# Side-chain changes in a nanobody designed against 6-carboxy-5,6,7,8-tetrahydropterin synthase

The target was a bacterial 6-carboxy-5,6,7,8-tetrahydropterin synthase, an enzyme of queuosine biosynthesis.

Target sequence: MFEICVESHFCAAHRLNNYLGACENLHGHNFKVEVVVRCKKLNQIYIGIDFKELKKYLKEILSTLDHRYLNEIDYFSKTNPTSEMIAKYIFETLKPRIKDCMLYSVSVYETPTSKVTYTED

Starting nanobody (VHH): EVQLVESGGGLVQPGGSLRLSCVGSGRIGVILDAGWYRQAPGQEPEFLARIELGGTTNYADSVKGRFTISRDLAKSTVYLQMDYLKPEDTAVYYCNALFAPPARDAWGQGTQVTVSS

The two are predicted to dock like this:
């Protein structure tokens, strides 16, 4: 079993409804995103999944979030665009494209020292 | 609800060009995979072109070199540039796309392209 990791980033704003009972404030972050894929088999040049291709998928998905107010995106409009929900959004969006390996996890760093990781069984 | 709307069809002379657009609603999430098909009256549907997440494209031999598929993910829009049009290109043109999250697919209602002098 091989584990392949790529990372990228996007910049977005969000507001968290009902957070600690305080008036919610608009927050902007540079989010770092890590994607982990697990592959049992390698191709004819001994690669599980091409780093460049996987990173390209990730960058294209992140481009739909980048420079956005995330609360306006329908996926988040009935919930909150927390790091948890952002990680789940990215995972669910990327999963149908990962065909020859298993999408293992998506991690979202809200700050350099704070991350949420989403996985599915 | 997920909706796709085609536009850009019409009447054009042989040798002319048209650009078709297919716009998804803002509720569709991300276009993972999208393509164009056409159907002339009394004929079976024909695959023309497809573009996948990551930018990989595929074309039917009948349109390769004349048609170009492209997209703008931020606008949830897919395009078909059609050059050097011929009378046999006359048909209703449909777009299809796979969206996530969650994964689902949709078809547009079609746009008429007529190539005639």

The site was mostly helical, combining nonpolar and aromatic target residues (Y57, I61, Y75, Y89, P96) with threonines (T64, T93) and charged side chains (K56, E60, R68, D74, E92, R97). Numbering runs sequentially along each chain, without an antibody scheme.

In the starting model, the binder's CDR1 placed R27 in a salt bridge with target D74, and V30 and L32 against T93. In CDR2, L53 lay among target Y57, E60, I61 and R97, while P101 of CDR3 met target Y75, Y89 and E92. Each round altered the baseline, meaning the best design up to that point.

All structures, gains, losses and neutral effects described here were computed, not measured.

## Round 1: L98→F

L98→F was predicted to boost binding. The CDR3 leucine had made no lasting contact with the target, whereas phenylalanine rested against target P96. Aromatic rings pair well with proline rings, and the longer reach probably brought this surface into use. The variant became the baseline.

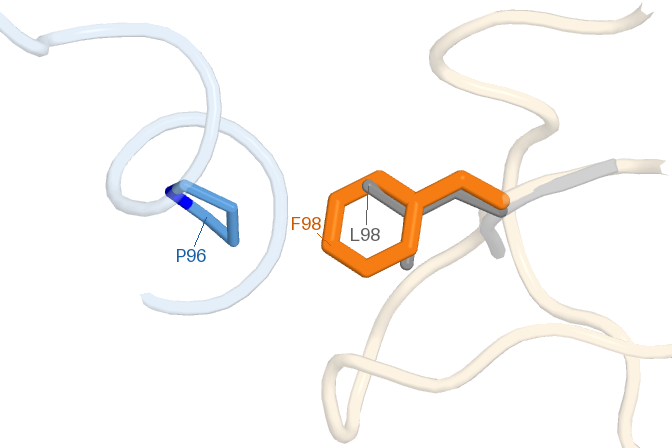
L98→F beside target P96, with the old side chain gray, the new one orange and the target blue. The close-ups each come from a single predicted structure, whose polar contacts are dashed; the text follows the consensus of the predictions, so the two can differ.

## Round 2: G55→N/A100→T

G55→N/A100→T was expected to reduce affinity sharply, and no reliable pose emerged. Binder G55 (CDR2) had grazed target E60, and A100 (CDR3) had brushed target E92, T93 and P96. Both spots may have had little room for larger side chains, but the two effects could not be separated.

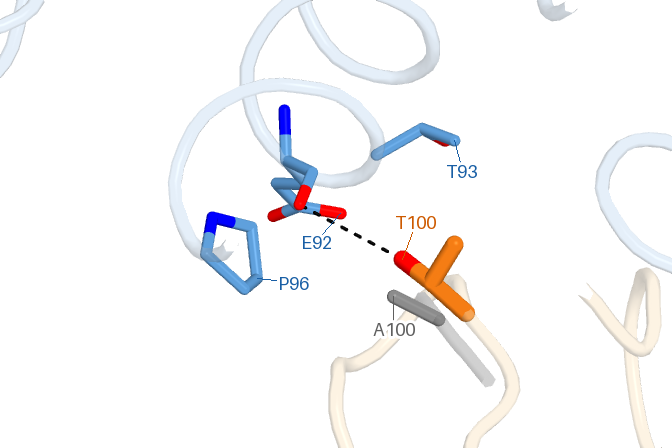
A100→T with target E92, T93 and P96.

## Round 3: V30→T/L53→A

V30→T/L53→A was predicted to destabilize the complex severely, leaving its arrangement uncertain. Binder V30 had lain against target T64 and T93. Binder L53 had contacted target Y57, E60, I61 and R97, with a backbone hydrogen bond to R97. Threonine swaps a methyl for a hydroxyl and alanine removes most of leucine's side chain, so either could have cost nonpolar contact.

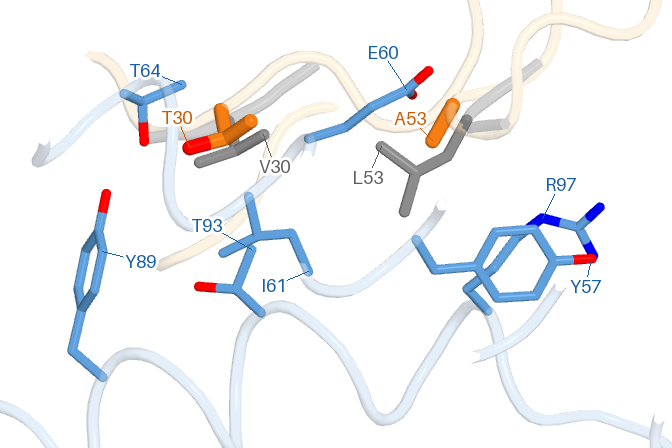
V30→T/L53→A laid onto the baseline pose, near target Y57, I61, T64, T93 and R97.

## Round 4: F98→Q/P101→I

The CDR3 pair F98→Q/P101→I was predicted to diminish binding greatly. The variant could not be placed with confidence. Glutamine removed the ring that had covered target P96, while isoleucine replaced the proline nestled against target Y75, Y89 and E92. Loss of ring packing, or of proline's restraint on the loop, may have been responsible.

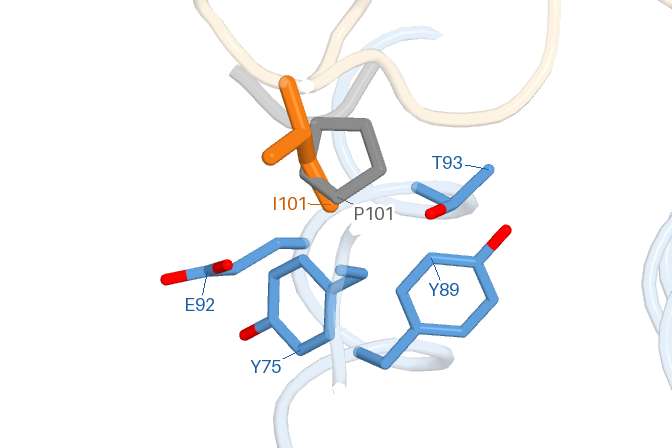
P101→I with target Y75, Y89, E92 and T93.

## Round 5: L53→W

L53→W alone was expected to reduce affinity drastically, and the model settled on no dependable pose. Tryptophan is hydrophobic but far larger and more rigid than leucine. The space bounded by target Y57, E60, I61 and R97 therefore appeared sensitive to side-chain size and shape.

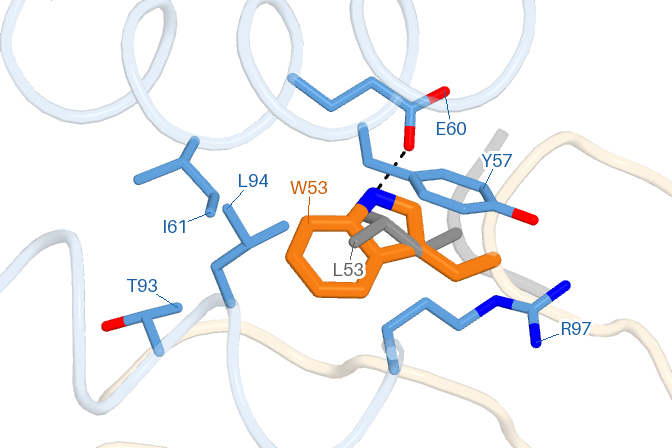
L53→W among target Y57, E60, I61, T93, L94 and R97.

## Round 6: L53→Y/F98→L

With L53→Y/F98→L, the complex was predicted to be strongly destabilized and lacked a well-defined geometry. Reverting binder position 98 gave up the ring on target P96, yet the starting design had docked with leucine there. Suspicion thus fell mainly on tyrosine, another bulky aromatic beside target Y57 and I61, although it was not tested alone.

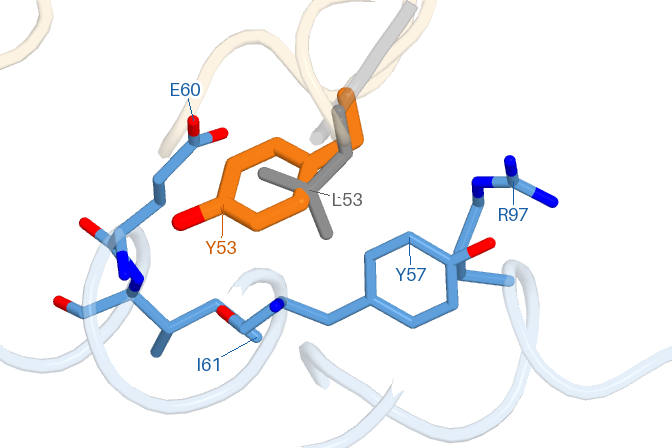
L53→Y superposed on the baseline pose, with target Y57, E60, I61 and R97.

## Round 7: V30→L/P101→A

V30→L/P101→A was predicted to diminish binding substantially, with no trustworthy placement on the target. Leucine lengthened the side chain facing target T64 and T93, and alanine removed the ring facing target Y75 and Y89. Both are nonpolar, which suggested that shape or backbone preference mattered at one position or both.

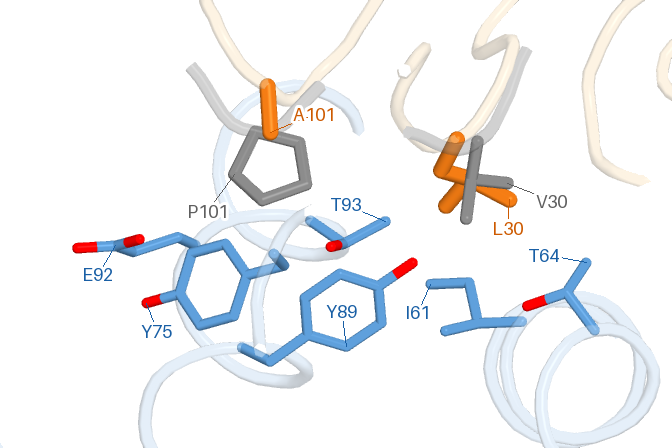
V30→L/P101→A laid onto the baseline pose, near target T64, Y75, Y89, E92 and T93.

## Round 8: L32→M/G54→K

A large drop in affinity was expected for L32→M/G54→K, whose pose was unresolved. Binder L32 had leaned on target P96, and the backbone of binder G54 had hydrogen-bonded to target K56 and E60. Lysine may have disturbed a backbone shape that favors glycine, or been repelled by K56. A cost from the more flexible methionine could not be excluded.

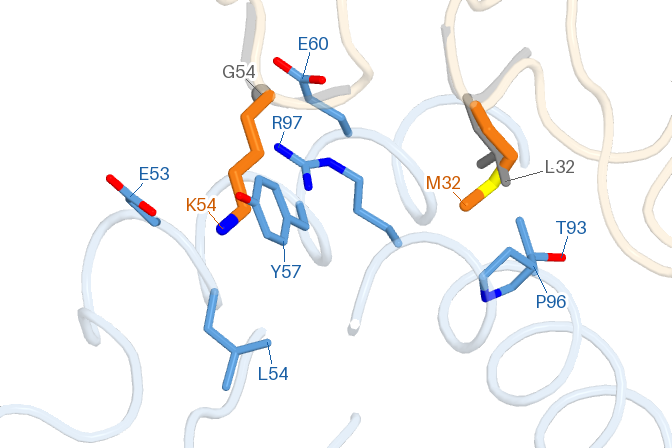
L32→M/G54→K superposed on the baseline pose, near target Y57, E60, T93, P96 and R97.

## Round 9: L32→D

L32→D was predicted to destabilize the complex markedly, and no credible docking remained. It put a short, charged side chain where the CDR1 leucine had touched target P96. A proline ring offers a carboxylate no hydrogen-bond donor, so shedding water there would probably have gone uncompensated.

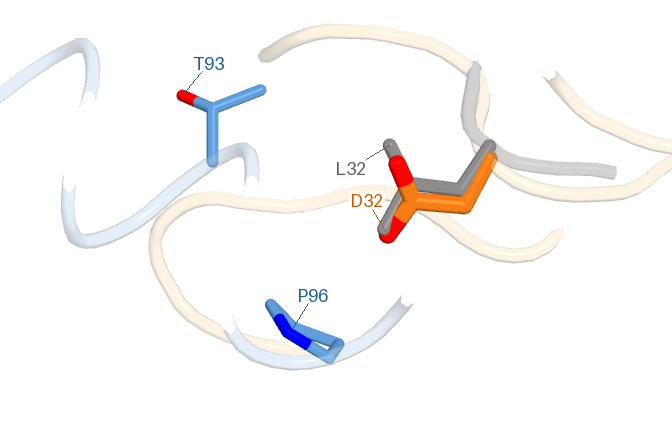
L32→D laid onto the baseline pose, with target T93 and P96.

## Round 10: G26→L

G26→L was expected to enhance affinity. The CDR1 glycine had no persistent target contact, and leucine only skimmed target D74. So slight a contact hardly explained the gain, although replacing glycine may have restricted the loop helpfully. L26 was carried forward alongside F98.

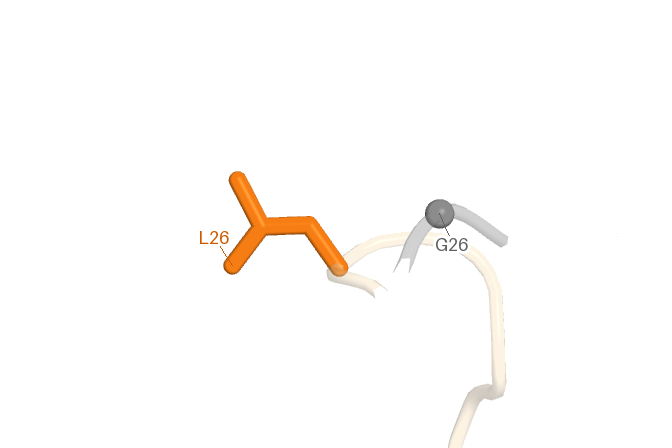
G26→L, with the old binder laid onto the new pose and no target residue close enough to draw.

## Round 11: L32→F

L32→F was predicted to diminish binding heavily, and the binder's position became uncertain. Like F98, binder L32 contacted target P96, but here an aromatic ring was not accommodated. Together with the aspartate result, this suggested that position 32 needed leucine's size and shape as well as its nonpolar character.

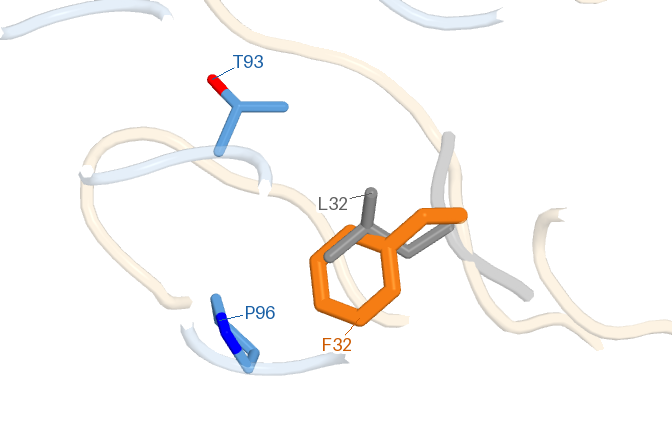
L32→F with target T93 and P96.

## Round 12: G55→S/P101→V

G55→S/P101→V was expected to reduce affinity steeply and yielded no convincing pose. Serine added a side chain where glycine had just reached target E60. Valine, though close to proline in size, lacked the ring that had met target Y75 and Y89. Either change could also have altered its loop's backbone.

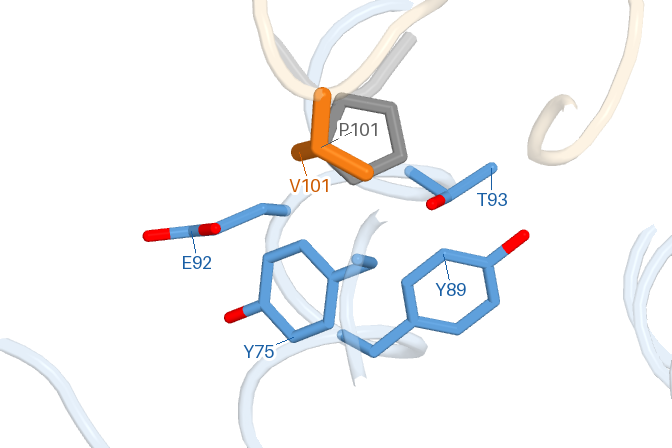
P101→V with target Y75, Y89, E92 and T93.

## Round 13: A103→P

A103→P was predicted to leave binding essentially unchanged. Alanine and proline at this CDR3 position both sat against target P96, so the ring seemed to fit without adding much. The baseline kept alanine.

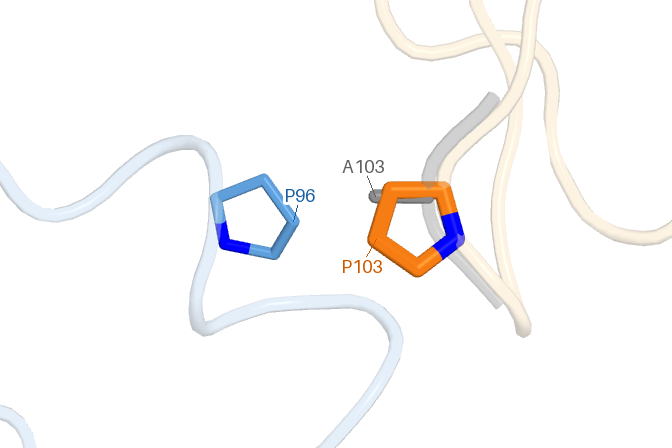
A103→P beside target P96.

## Round 14: L53→M/P101→Q

L53→M/P101→Q was predicted to destabilize the complex considerably, and no pose could be assigned reliably. Methionine lacks the branched tip that leucine had presented to target Y57 and I61. Glutamine brought a flexible polar chain to target Y75 and Y89. Either could have loosened the fit.

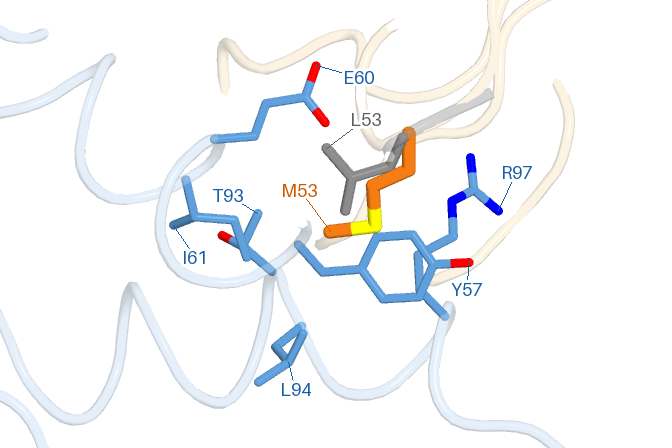
L53→M among target Y57, E60, I61, T93, L94 and R97.

## Round 15: L53→V/A100→Q

L53→V/A100→Q was expected to reduce affinity greatly, and the modelled binder shifted. Valine contacted target P96 and R97 but no longer Y57, E60 or I61. Glutamine, like alanine, merely brushed target E92, T93 and P96. Binder E52 lost its salt bridge to R97, and G54 its hydrogen bond to K56.

In CDR1, L26 gained contact with target T64 and R68, while R27 traded packing on D74 for a backbone hydrogen bond. These gains apparently did not offset the loosening of CDR2, which either change might have initiated.

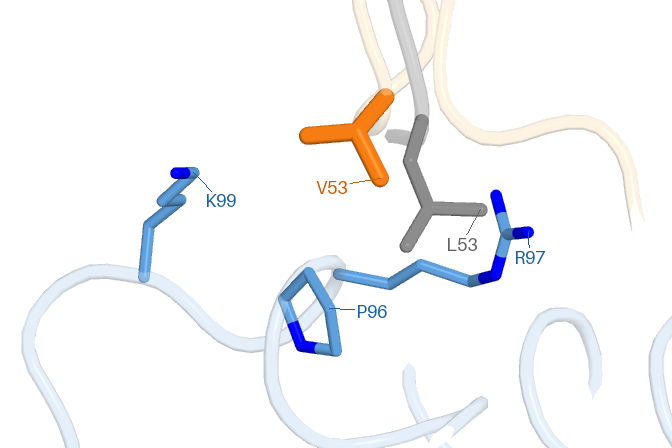
L53→V with target P96, R97 and K99, the old binder laid onto the new pose.

## Round 16: N58→T

N58→T was predicted to be about neutral for complex stability. Neither residue at this CDR2 position engaged the target consistently, in keeping with a tolerated polar exchange outside the interface. The change was not retained.

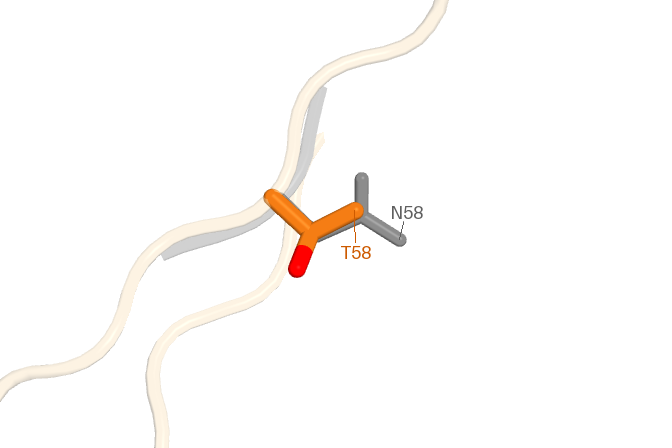
N58→T, with no target residue near enough to draw.

## Round 17: A100→T

On its own, A100→T was predicted to diminish binding. Threonine pressed on target T93, where alanine had made only glancing contact, but binder F98 lost target P96 and L53 lost target E60. Binder L26 again reached target T64 and R68, and R27 formed its backbone bond to D74. The added bulk may have propped neighboring residues away from the surface. The loss was smaller than in round 2, hinting that G55→N had contributed there, although the baselines differed.

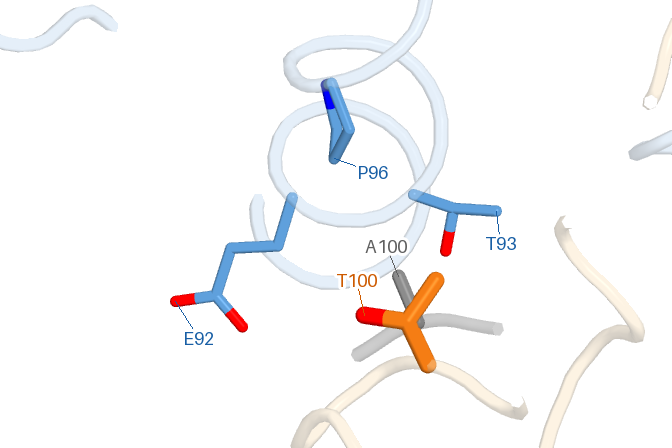
A100→T with target E92, T93 and P96.

## Round 18: F99→L/A103→P

F99→L/A103→P was expected to enhance affinity, and both CDR3 changes entered the baseline. Position 99 had no stable target contact before or after, and position 103 stayed on target P96. Because A103→P alone had been neutral, the gain probably required F99→L, alone or with the proline, perhaps through loop shape.

Binder L26 met target T64 and R68, R27 gained the backbone bond to D74, and L53 lost contact with E60. The same adjustments had accompanied the loss in round 17, so they did not by themselves explain the gain.

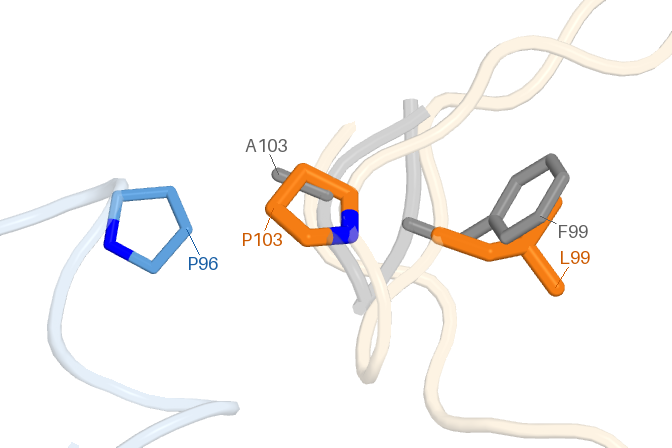
F99→L/A103→P near target P96.

## Round 19: L26→D/V30→N

L26→D/V30→N was predicted to destabilize the complex profoundly, with no clear pose remaining. Binder L26 had lain against target T64 and R68, and V30 against T64 and T93. Both changes made this CDR1 surface polar, probably sacrificing nonpolar contact around T64. Any attraction between aspartate and R68 was apparently insufficient.

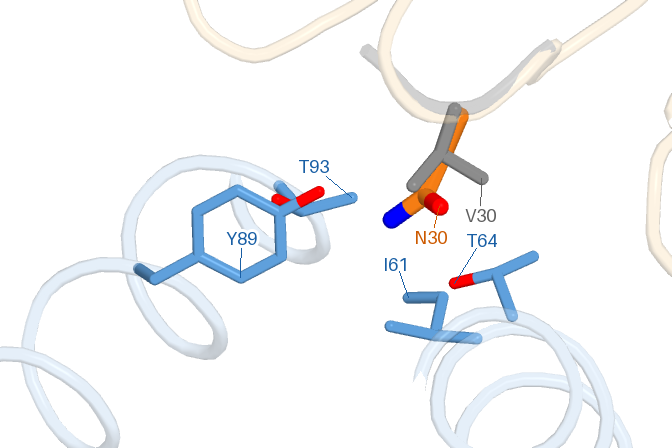
V30→N superposed on the baseline pose, with target I61, T64, Y89 and T93.

## Final design and preferences of the site

The best design came from round 18 and carried G26→L/L98→F/F99→L/A103→P. It was predicted to bind far better than the start, with moderate confidence in its modelled interface.

Final nanobody: EVQLVESGGGLVQPGGSLRLSCVGSLRIGVILDAGWYRQAPGQEPEFLARIELGGTTNYADSVKGRFTISRDLAKSTVYLQMDYLKPEDTAVYYCNAFLAPPPRDAWGQGTQVTVSS

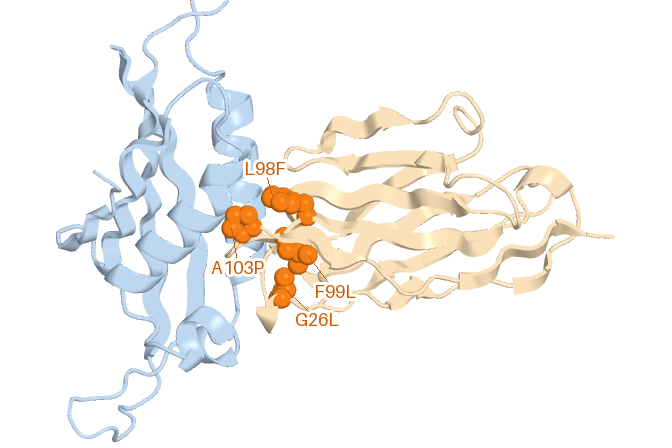
The final complex, with the target pale blue, the binder pale orange and side chains that differ from the start as orange spheres.

The predictions favored closely fitted nonpolar side chains on the binder: L53 against target Y57, I61 and R97, L32 against P96 and R97, and an aromatic F98 on P96. They also favored L26 near target T64 and R68, and L99 combined with P103 in CDR3. Binder V30 on target T64 and T93, and P101 on Y75, Y89 and E92, appeared worth keeping, although they were only ever replaced in pairs of changes.

Polar contacts completed the modelled interface. Binder R27, D33 and R71 formed salt bridges with target D74, R97 and E60, respectively. The backbone of binder G54 bonded to K56 and E60, and framework L73 also lay against E60.

The predictions argued against tryptophan at binder position 53, aspartate or phenylalanine at 32, and threonine in place of the small A100. Less directly, they disfavored other replacements of L53, polar residues at 26 and 30, and side chains at G54 and G55. Overall, they favored preserving the fit of the central contacts and seeking gains at neighboring loop positions that did not yet touch the target.